User: The target is the MEKHLA domain-containing protein from Caenibius tardaugens.

Target sequence: MVILAHGTEPDPIFFYANRTALTLFEIAAEDLIRMPSRLSAEPMERDERSLFLRAVAERNHISDYSGIRISRAGNRFRIAQATVWNLLDAGGTIHGQAACFGQWTPLERTP

Starting minibinder: QREFELDGVRFTVSAEDGILIERVPASFPRLSERRKRRILRRGLDAADELLDEGVKFTARMEIVPLQ

Predicted structure:
């Protein structure tokens, strides 16, 4: 199971990844915590991802998310059945968003 | 339920009715961003440990205050 989280900056930066996530994204922990999370998404999907994350912010969680992600090395894969949720306090302040997923499919290069 | 303390701040992580819950004190929003990030990371590590123990992750994690 992959677990990732980013903060609340205008261009949120990752602050957490478990070992499975670091392996999948082919990135060291010290590099991941400097990386804007949008760079892990397929460039053409980044606007759609932004709208989705805003919907999560309003609804506190969404499951069954899918999309195309990119490793540090440029390998593309489709994630499926991802859950994204807000990291909320009791006053309703969001301190970040986290995602988890256990299912992904590598995308083939064009023949 | 797992209990933790980091830099004098006590918090818990549990799985209840299929939901992973991290509970932090009411002072949490006033902590420095560095301290908040450390607490959130520790909570996500605890979630990861629960998944490794076979807990099904069918719900969301939320941060709620301790009473």
């Amino acid at each position: 199971m992959v677990i990732l989280a980013h903060g609340t900056e205008p261009d949120p930066i990752f602050f957490y990844a478990n070992r499975t996530a670091l392996t999948l994204f082919e990135i060291a922990a010290e590099d991941l915590i400097r990386m804007p999370s949008r760079l892990s998404a397929e460039p053409m999907e980044r606007d759609e991802r932004s709208l989705f994350l805003r919907a999560v912010a309003e609804r506190n969680h969404i499951s069954d998310y899918s999309g195309i992600r990119i490793s540090r090395a440029g390998n593309r894969f489709r994630i499926a059945q991802a859950t994204v949720w807000n990291l909320l306090d009791a006053g309703g302040t969001i301190h970040g968003q986290a995602a988890c997923f256990g299912q992904w499919t590598p995308l083939e290069r064009t023949p | 339920q797992r209990e933790f303390e980091l830099d004098g701040v006590r918090f818990t992580v549990s799985a209840e009715d299929g939901i992973l819950i991290e509970r932090v004190p009411a002072s949490f929003p006033r902590l420095s961003e560095r301290r908040k990030r450390r607490i959130l990371r520790r909570g996500l590590d605890a979630a990861d440990e629960l998944l490794d123990e076979g807990v099904k992750f069918t719900a969301r994690m939320e941060i709620v205050p301790l009473q």

All structures and binding effects here are computed, not measured.

The first trial changes binder Leu40 to Tyr, in the helix, where the leucine rests on target Phe15. What happens?

Advisor: Predicted affinity is lower, so the starting sequence remains the working design. The variant has no reliable pose, but the larger, more polar tyrosine may fit poorly beside Phe15.

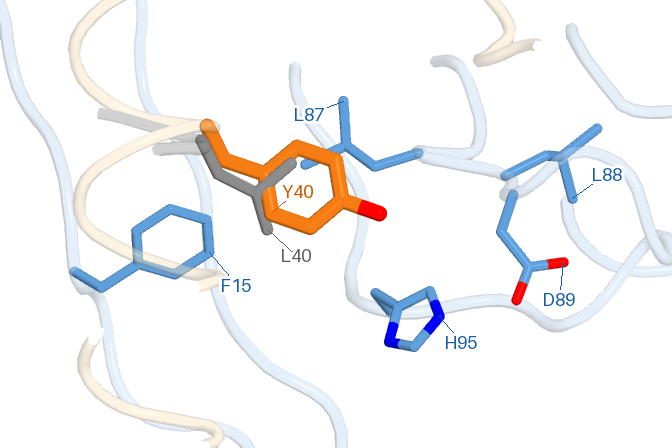
Leu40 to Tyr near target Phe15, Leu87 and His95, with the old side chain gray, the new one orange and target residues blue. Here and below, any dashes link polar atoms that lie close in one sampled model; some don't hold up in repeat predictions, and the text doesn't count them.

User: What about Arg41 to Lys with Leu51 to Gln? In the binder's helix, Arg41 lies against target Phe15 and Tyr16, and Leu51 against Met1 and Ile3.

Advisor: Predicted affinity is about the same, and neither is kept. Lysine reaches both rings, probably because it shares arginine's long hydrocarbon stem. Glutamine retains only target Met1.

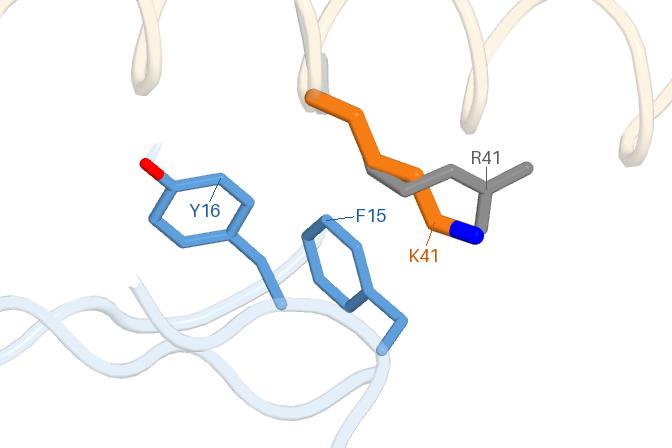
Arg41 to Lys beside target Phe15 and Tyr16.

User: And Ala47 to Met with Phe57 to Met? Helix residue Ala47 grazes target Ile3, while loop residue Phe57 contacts target Trp85 and Cys100.

Advisor: The pair outperforms in silico and enters the working design. Met47 packs against target Ile3 and Trp85, Met57 makes no lasting contact, and binder Ala59 now meets target Cys100. Binder Leu44 and Leu51 lose target Phe15 and Ile3, respectively. Methionine plausibly fills hydrophobic space that alanine cannot reach, though neither substitution is tested alone.

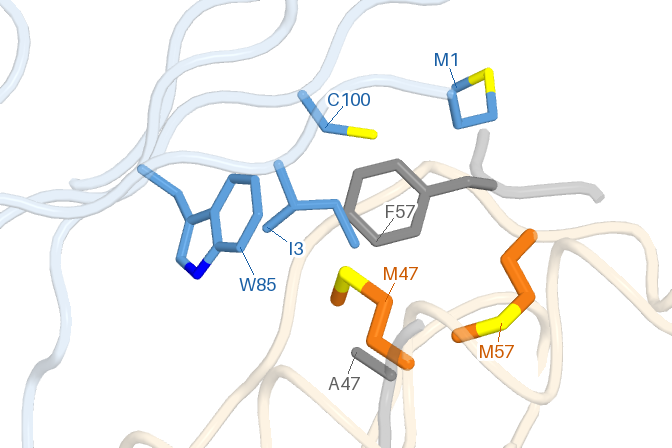
Ala47 to Met and Phe57 to Met with target Met1, Ile3, Trp85 and Cys100.

User: How do Lys36 to Tyr and Thr58 to Leu fare? The helix lysine leans on target His95, and the loop threonine just brushes target Thr83.

Advisor: Predicted affinity is far lower, so both are dropped. Tyr36 touches target Asp89 and His95, while Leu58 finds no steady partner. The binder shifts, and its Phe28, Met47 and Ala59 each lose a contact, which may explain the decline.

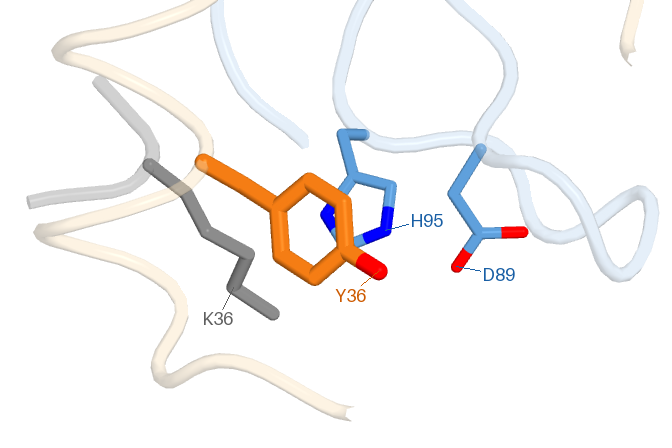
Lys36 to Tyr beside target Asp89 and His95.

User: What about Phe28 to Glu? This binder loop residue sits against target His95.

Advisor: It underperforms in silico, and Phe28 stays. Glutamate makes no stable contact, and packing elsewhere rearranges, with both gains and losses. An aromatic ring probably covers the histidine better than a carboxylate that prefers water.

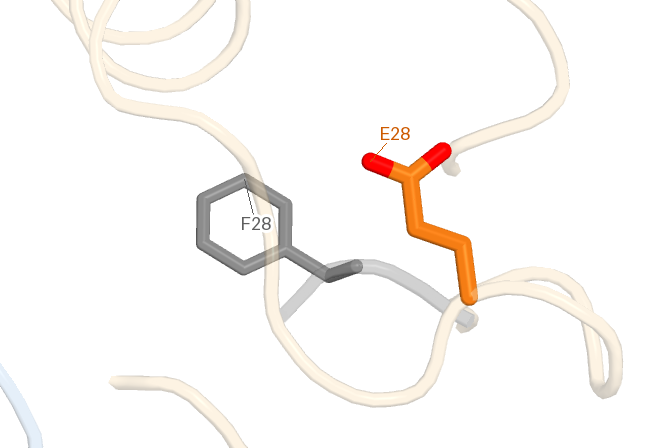
Phe28 to Glu, with the old binder overlaid on the new pose.

User: Next is Leu44 to Asp in the helix with Pro65 to Leu in the fourth strand. The originals touch target Tyr16 and Ala90, respectively.

Advisor: This variant underperforms by a wide margin in silico and is discarded. No dependable pose emerges. Burying a charge against an aromatic surface is a likely cost, but replacing the proline could also contribute.

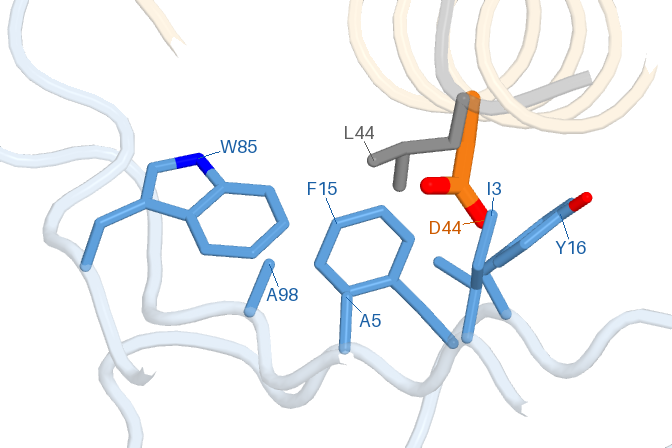
Leu44 to Asp, overlaid on the earlier design's pose, near target Ile3, Phe15, Tyr16 and Trp85.

User: What does Met47 to Leu do? The binder's methionine spans target Ile3 and Trp85.

Advisor: It leaves predicted affinity essentially unchanged, so Met47 remains. Leucine reaches the same residues, suggesting that either medium-sized hydrophobic side chain suits this spot.

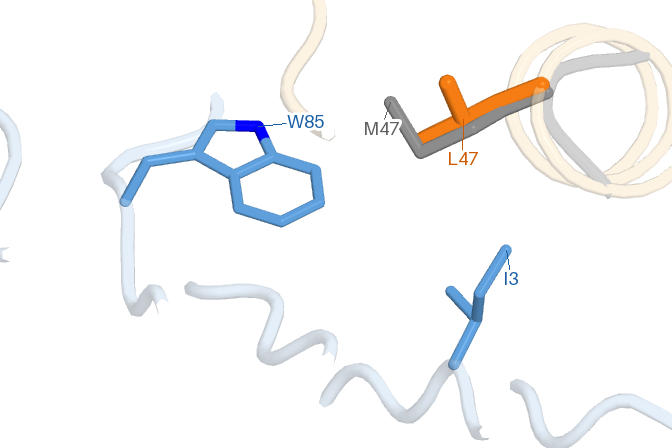
Met47 to Leu beside target Ile3 and Trp85.

User: And Arg37 to His with Thr58 to Glu? Helix residue Arg37 forms a salt bridge with target Glu9 and rests on Phe15, while binder Thr58 grazes target Thr83.

Advisor: The variant ties with the working design in silico and is not adopted. His37 keeps the packing but loses the salt bridge, and Glu58 has no steady contact. Binder Met61 gains a backbone hydrogen bond to target Trp85. The salt bridge may be dispensable, or its loss may be offset.

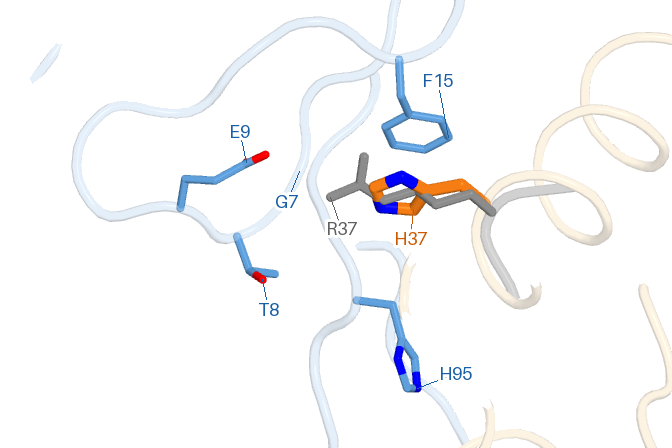
Arg37 to His near target Glu9, Phe15 and His95.

User: How about Lys36 to Arg with Arg60 to His? The lysine contacts target His95, and the arginine, in the fourth strand, lies on target His61 and Trp85.

Advisor: Predicted affinity holds level, and the working design stands. Arg36 hydrogen-bonds to target His95, while His60 keeps both of arginine's partners. The replacements seem to do comparable jobs.

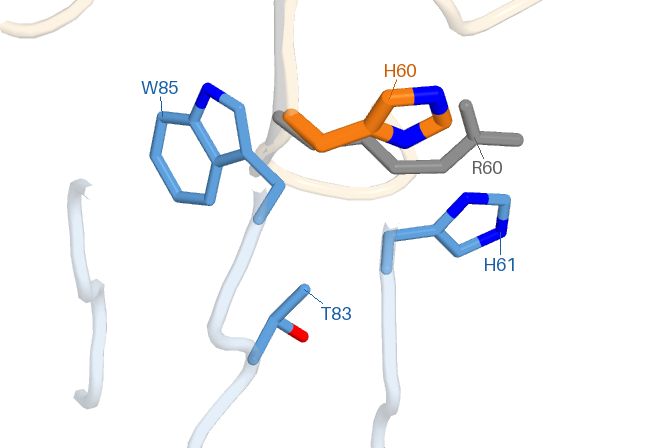
Arg60 to His beside target His61, Thr83 and Trp85.

User: Another trial pairs Asp45 to Met with Arg60 to Asn. The helix aspartate packs against and hydrogen-bonds to target Tyr16, and the arginine touches target His61 and Trp85.

Advisor: There is no clear change in predicted affinity, so neither carries forward. Met45 contacts target Tyr16 without the hydrogen bond, Asn60 only skims target Trp85, and binder Leu51 leaves target Met1. New packing of binder Leu44 on target Phe15 and binder Ala59 on target Trp85 may compensate.

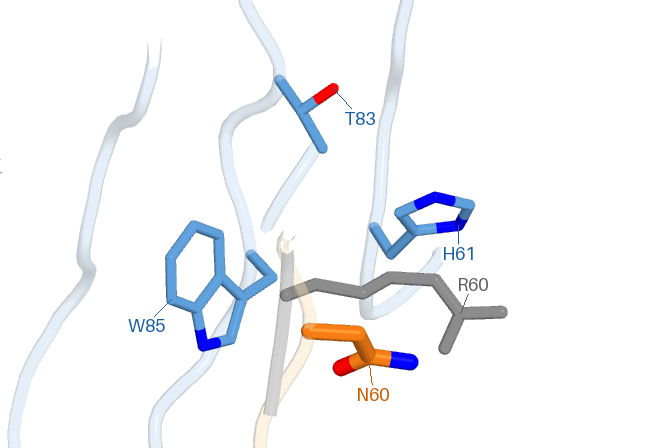
Arg60 to Asn beside target His61, Thr83 and Trp85.

User: What about Ala59 to Pro? This binder loop alanine touches target Cys100.

Advisor: Predicted affinity is higher, and Pro59 joins the working design. It contacts both Met1 and Cys100 of the target. Binder Met47 also reaches Cys100, and binder Met61 gains a backbone hydrogen bond to target Trp85. Proline's ring adds nonpolar surface and restricts the backbone, which may hold the loop in a favorable shape.

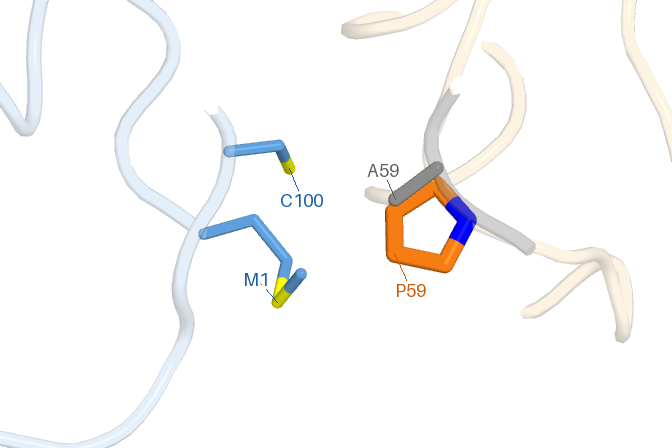
Ala59 to Pro beside target Met1 and Cys100.

User: And Arg37 to Trp with Arg60 to Asn? The first arginine pairs with target Glu9 and rests on Phe15, while the second now touches target His61, Thr83 and Trp85.

Advisor: Together they give much lower predicted affinity, so both arginines stay. Trp37 meets target Gly7 and Phe15 without a salt bridge, Asn60 has no stable partner, and contacts around binder Met47 and Pro59 rearrange. Earlier variants tolerate Asn60 or a missing salt bridge, so tryptophan's bulk is a suspect, although Arg60 may matter more beside Pro59.

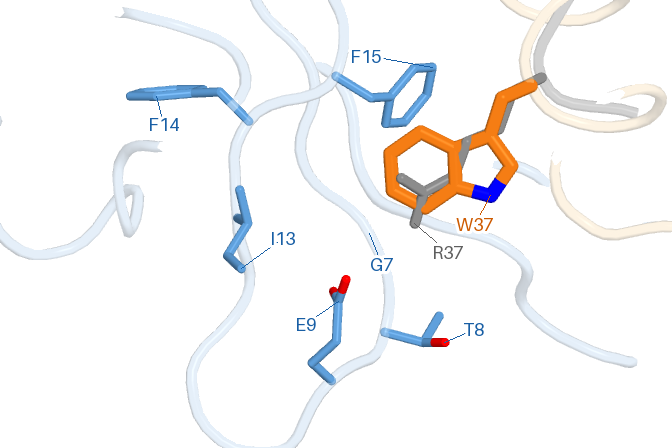
Arg37 to Trp near target Gly7, Glu9 and Phe15.

User: What happens with Asp45 to Leu and Met47 to Tyr? The aspartate hydrogen-bonds to target Tyr16, and the methionine contacts target Ile3, Trp85 and Cys100.

Advisor: The pair underperforms heavily in silico and is set aside. Leu45 hardly reaches target Tyr16, and Tyr47 keeps target Ile3 and Trp85 but not Cys100. Binder Leu51 and Pro59 both lose target Met1. Since an earlier variant tolerates losing the hydrogen bond, tyrosine may be too bulky here, though Leu45 could share the blame.

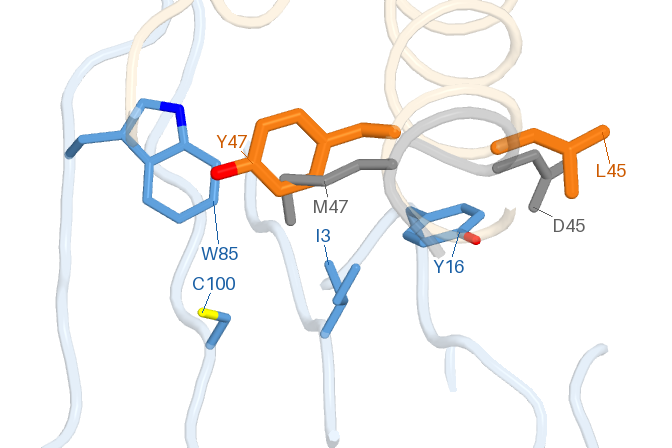
Met47 to Tyr and Asp45 to Leu with target Ile3, Tyr16, Trp85 and Cys100.

User: How does Val9 to Gln fare? The valine, in the binder's second strand, has no steady target contact.

Advisor: Predicted affinity is lower, so Val9 is retained. Glutamine makes no steady contact either, yet binder Pro59 loses target Met1 and binder Arg60 loses target Thr83. Valine favors strands, so the effect may come through the binder's fold.

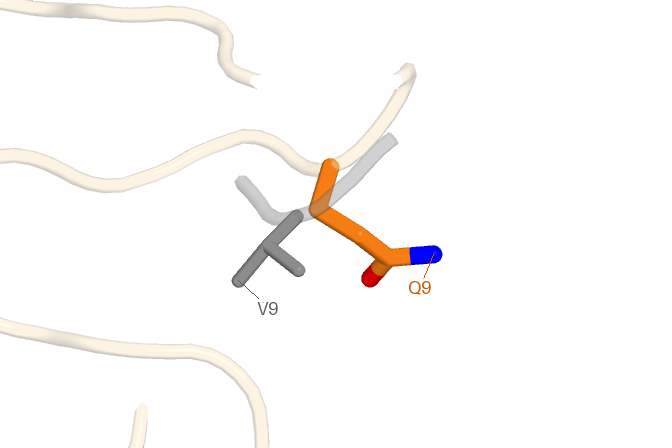
Val9 to Gln in the binder.

User: What about Leu6 to Val with Val64 to Arg, in the binder's first and fourth strands? Neither original consistently touches the target.

Advisor: This variant outperforms in silico and becomes the working design. Neither new side chain engages the target, and binder Lys36, Met47 and Arg60 lose target His95, Cys100 and Thr83, respectively. The contacts do not explain the gain.

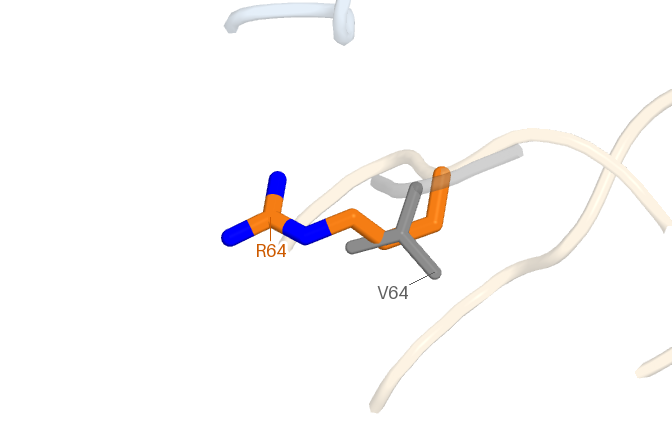
Val64 to Arg in the binder.

User: And Asp17 to Gly in a binder loop, with Gly43 to Ala in the helix? Neither original has a lasting target contact.

Advisor: Predicted affinity is far lower, and both are rejected. The new residues also lack target partners, while binder Pro59 loses target Met1, binder Arg60 loses target His61, and binder Met61 loses its hydrogen bond to target Trp85, despite some new packing nearby. A looser loop or crowding by the added methyl group might distort the fold.

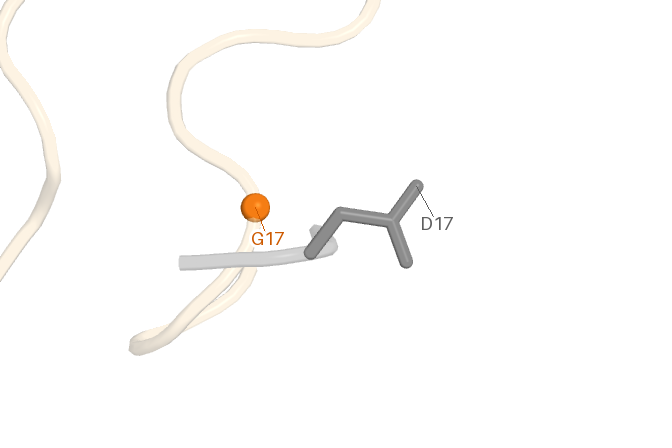
Asp17 to Gly in the binder.

User: Which design is best overall?

Advisor: The working design, carrying Leu6 to Val, Ala47 to Met, Phe57 to Met, Ala59 to Pro and Val64 to Arg. Its predicted affinity is far higher than the starting design's, and its interface is confidently modelled.

Final sequence: QREFEVDGVRFTVSAEDGILIERVPASFPRLSERRKRRILRRGLDAMDELLDEGVKMTPRMEIRPLQ

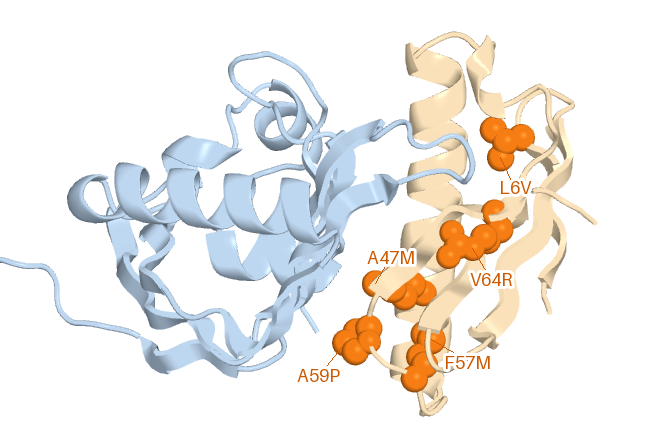
The final complex, with the target pale blue, the binder pale orange and side chains that differ from the start as orange spheres.

User: What does this target want from a binder?

Advisor: The predictions favor a helix that covers target Phe15 and Tyr16 with leucines at binder positions 40 and 44 and the long stems of Arg37 and Arg41, though histidine at 37 and lysine at 41 appear tolerated. Position 47 suits methionine or leucine against target Ile3 and Trp85. Binder Asp45 and Asp48 hydrogen-bond to target Tyr16 and Asn18, with the first bond apparently replaceable.

In the binder's loops, the predictions prefer phenylalanine at 28 against target His95 and proline at 59 against target Met1 and Cys100. Binder Arg60, Met61, Ile63 and Pro65 extend the packing along a strand, over target His61, Trp85 and Leu87 through Ala90.

They disfavor tyrosine at binder position 40 and glutamate at 28. From paired substitutions, and so less certainly, they also argue against aspartate at 44 and large aromatics at 36, 37 and 47. Positions outside the interface deserve care too, since changing them can move predicted affinity either way.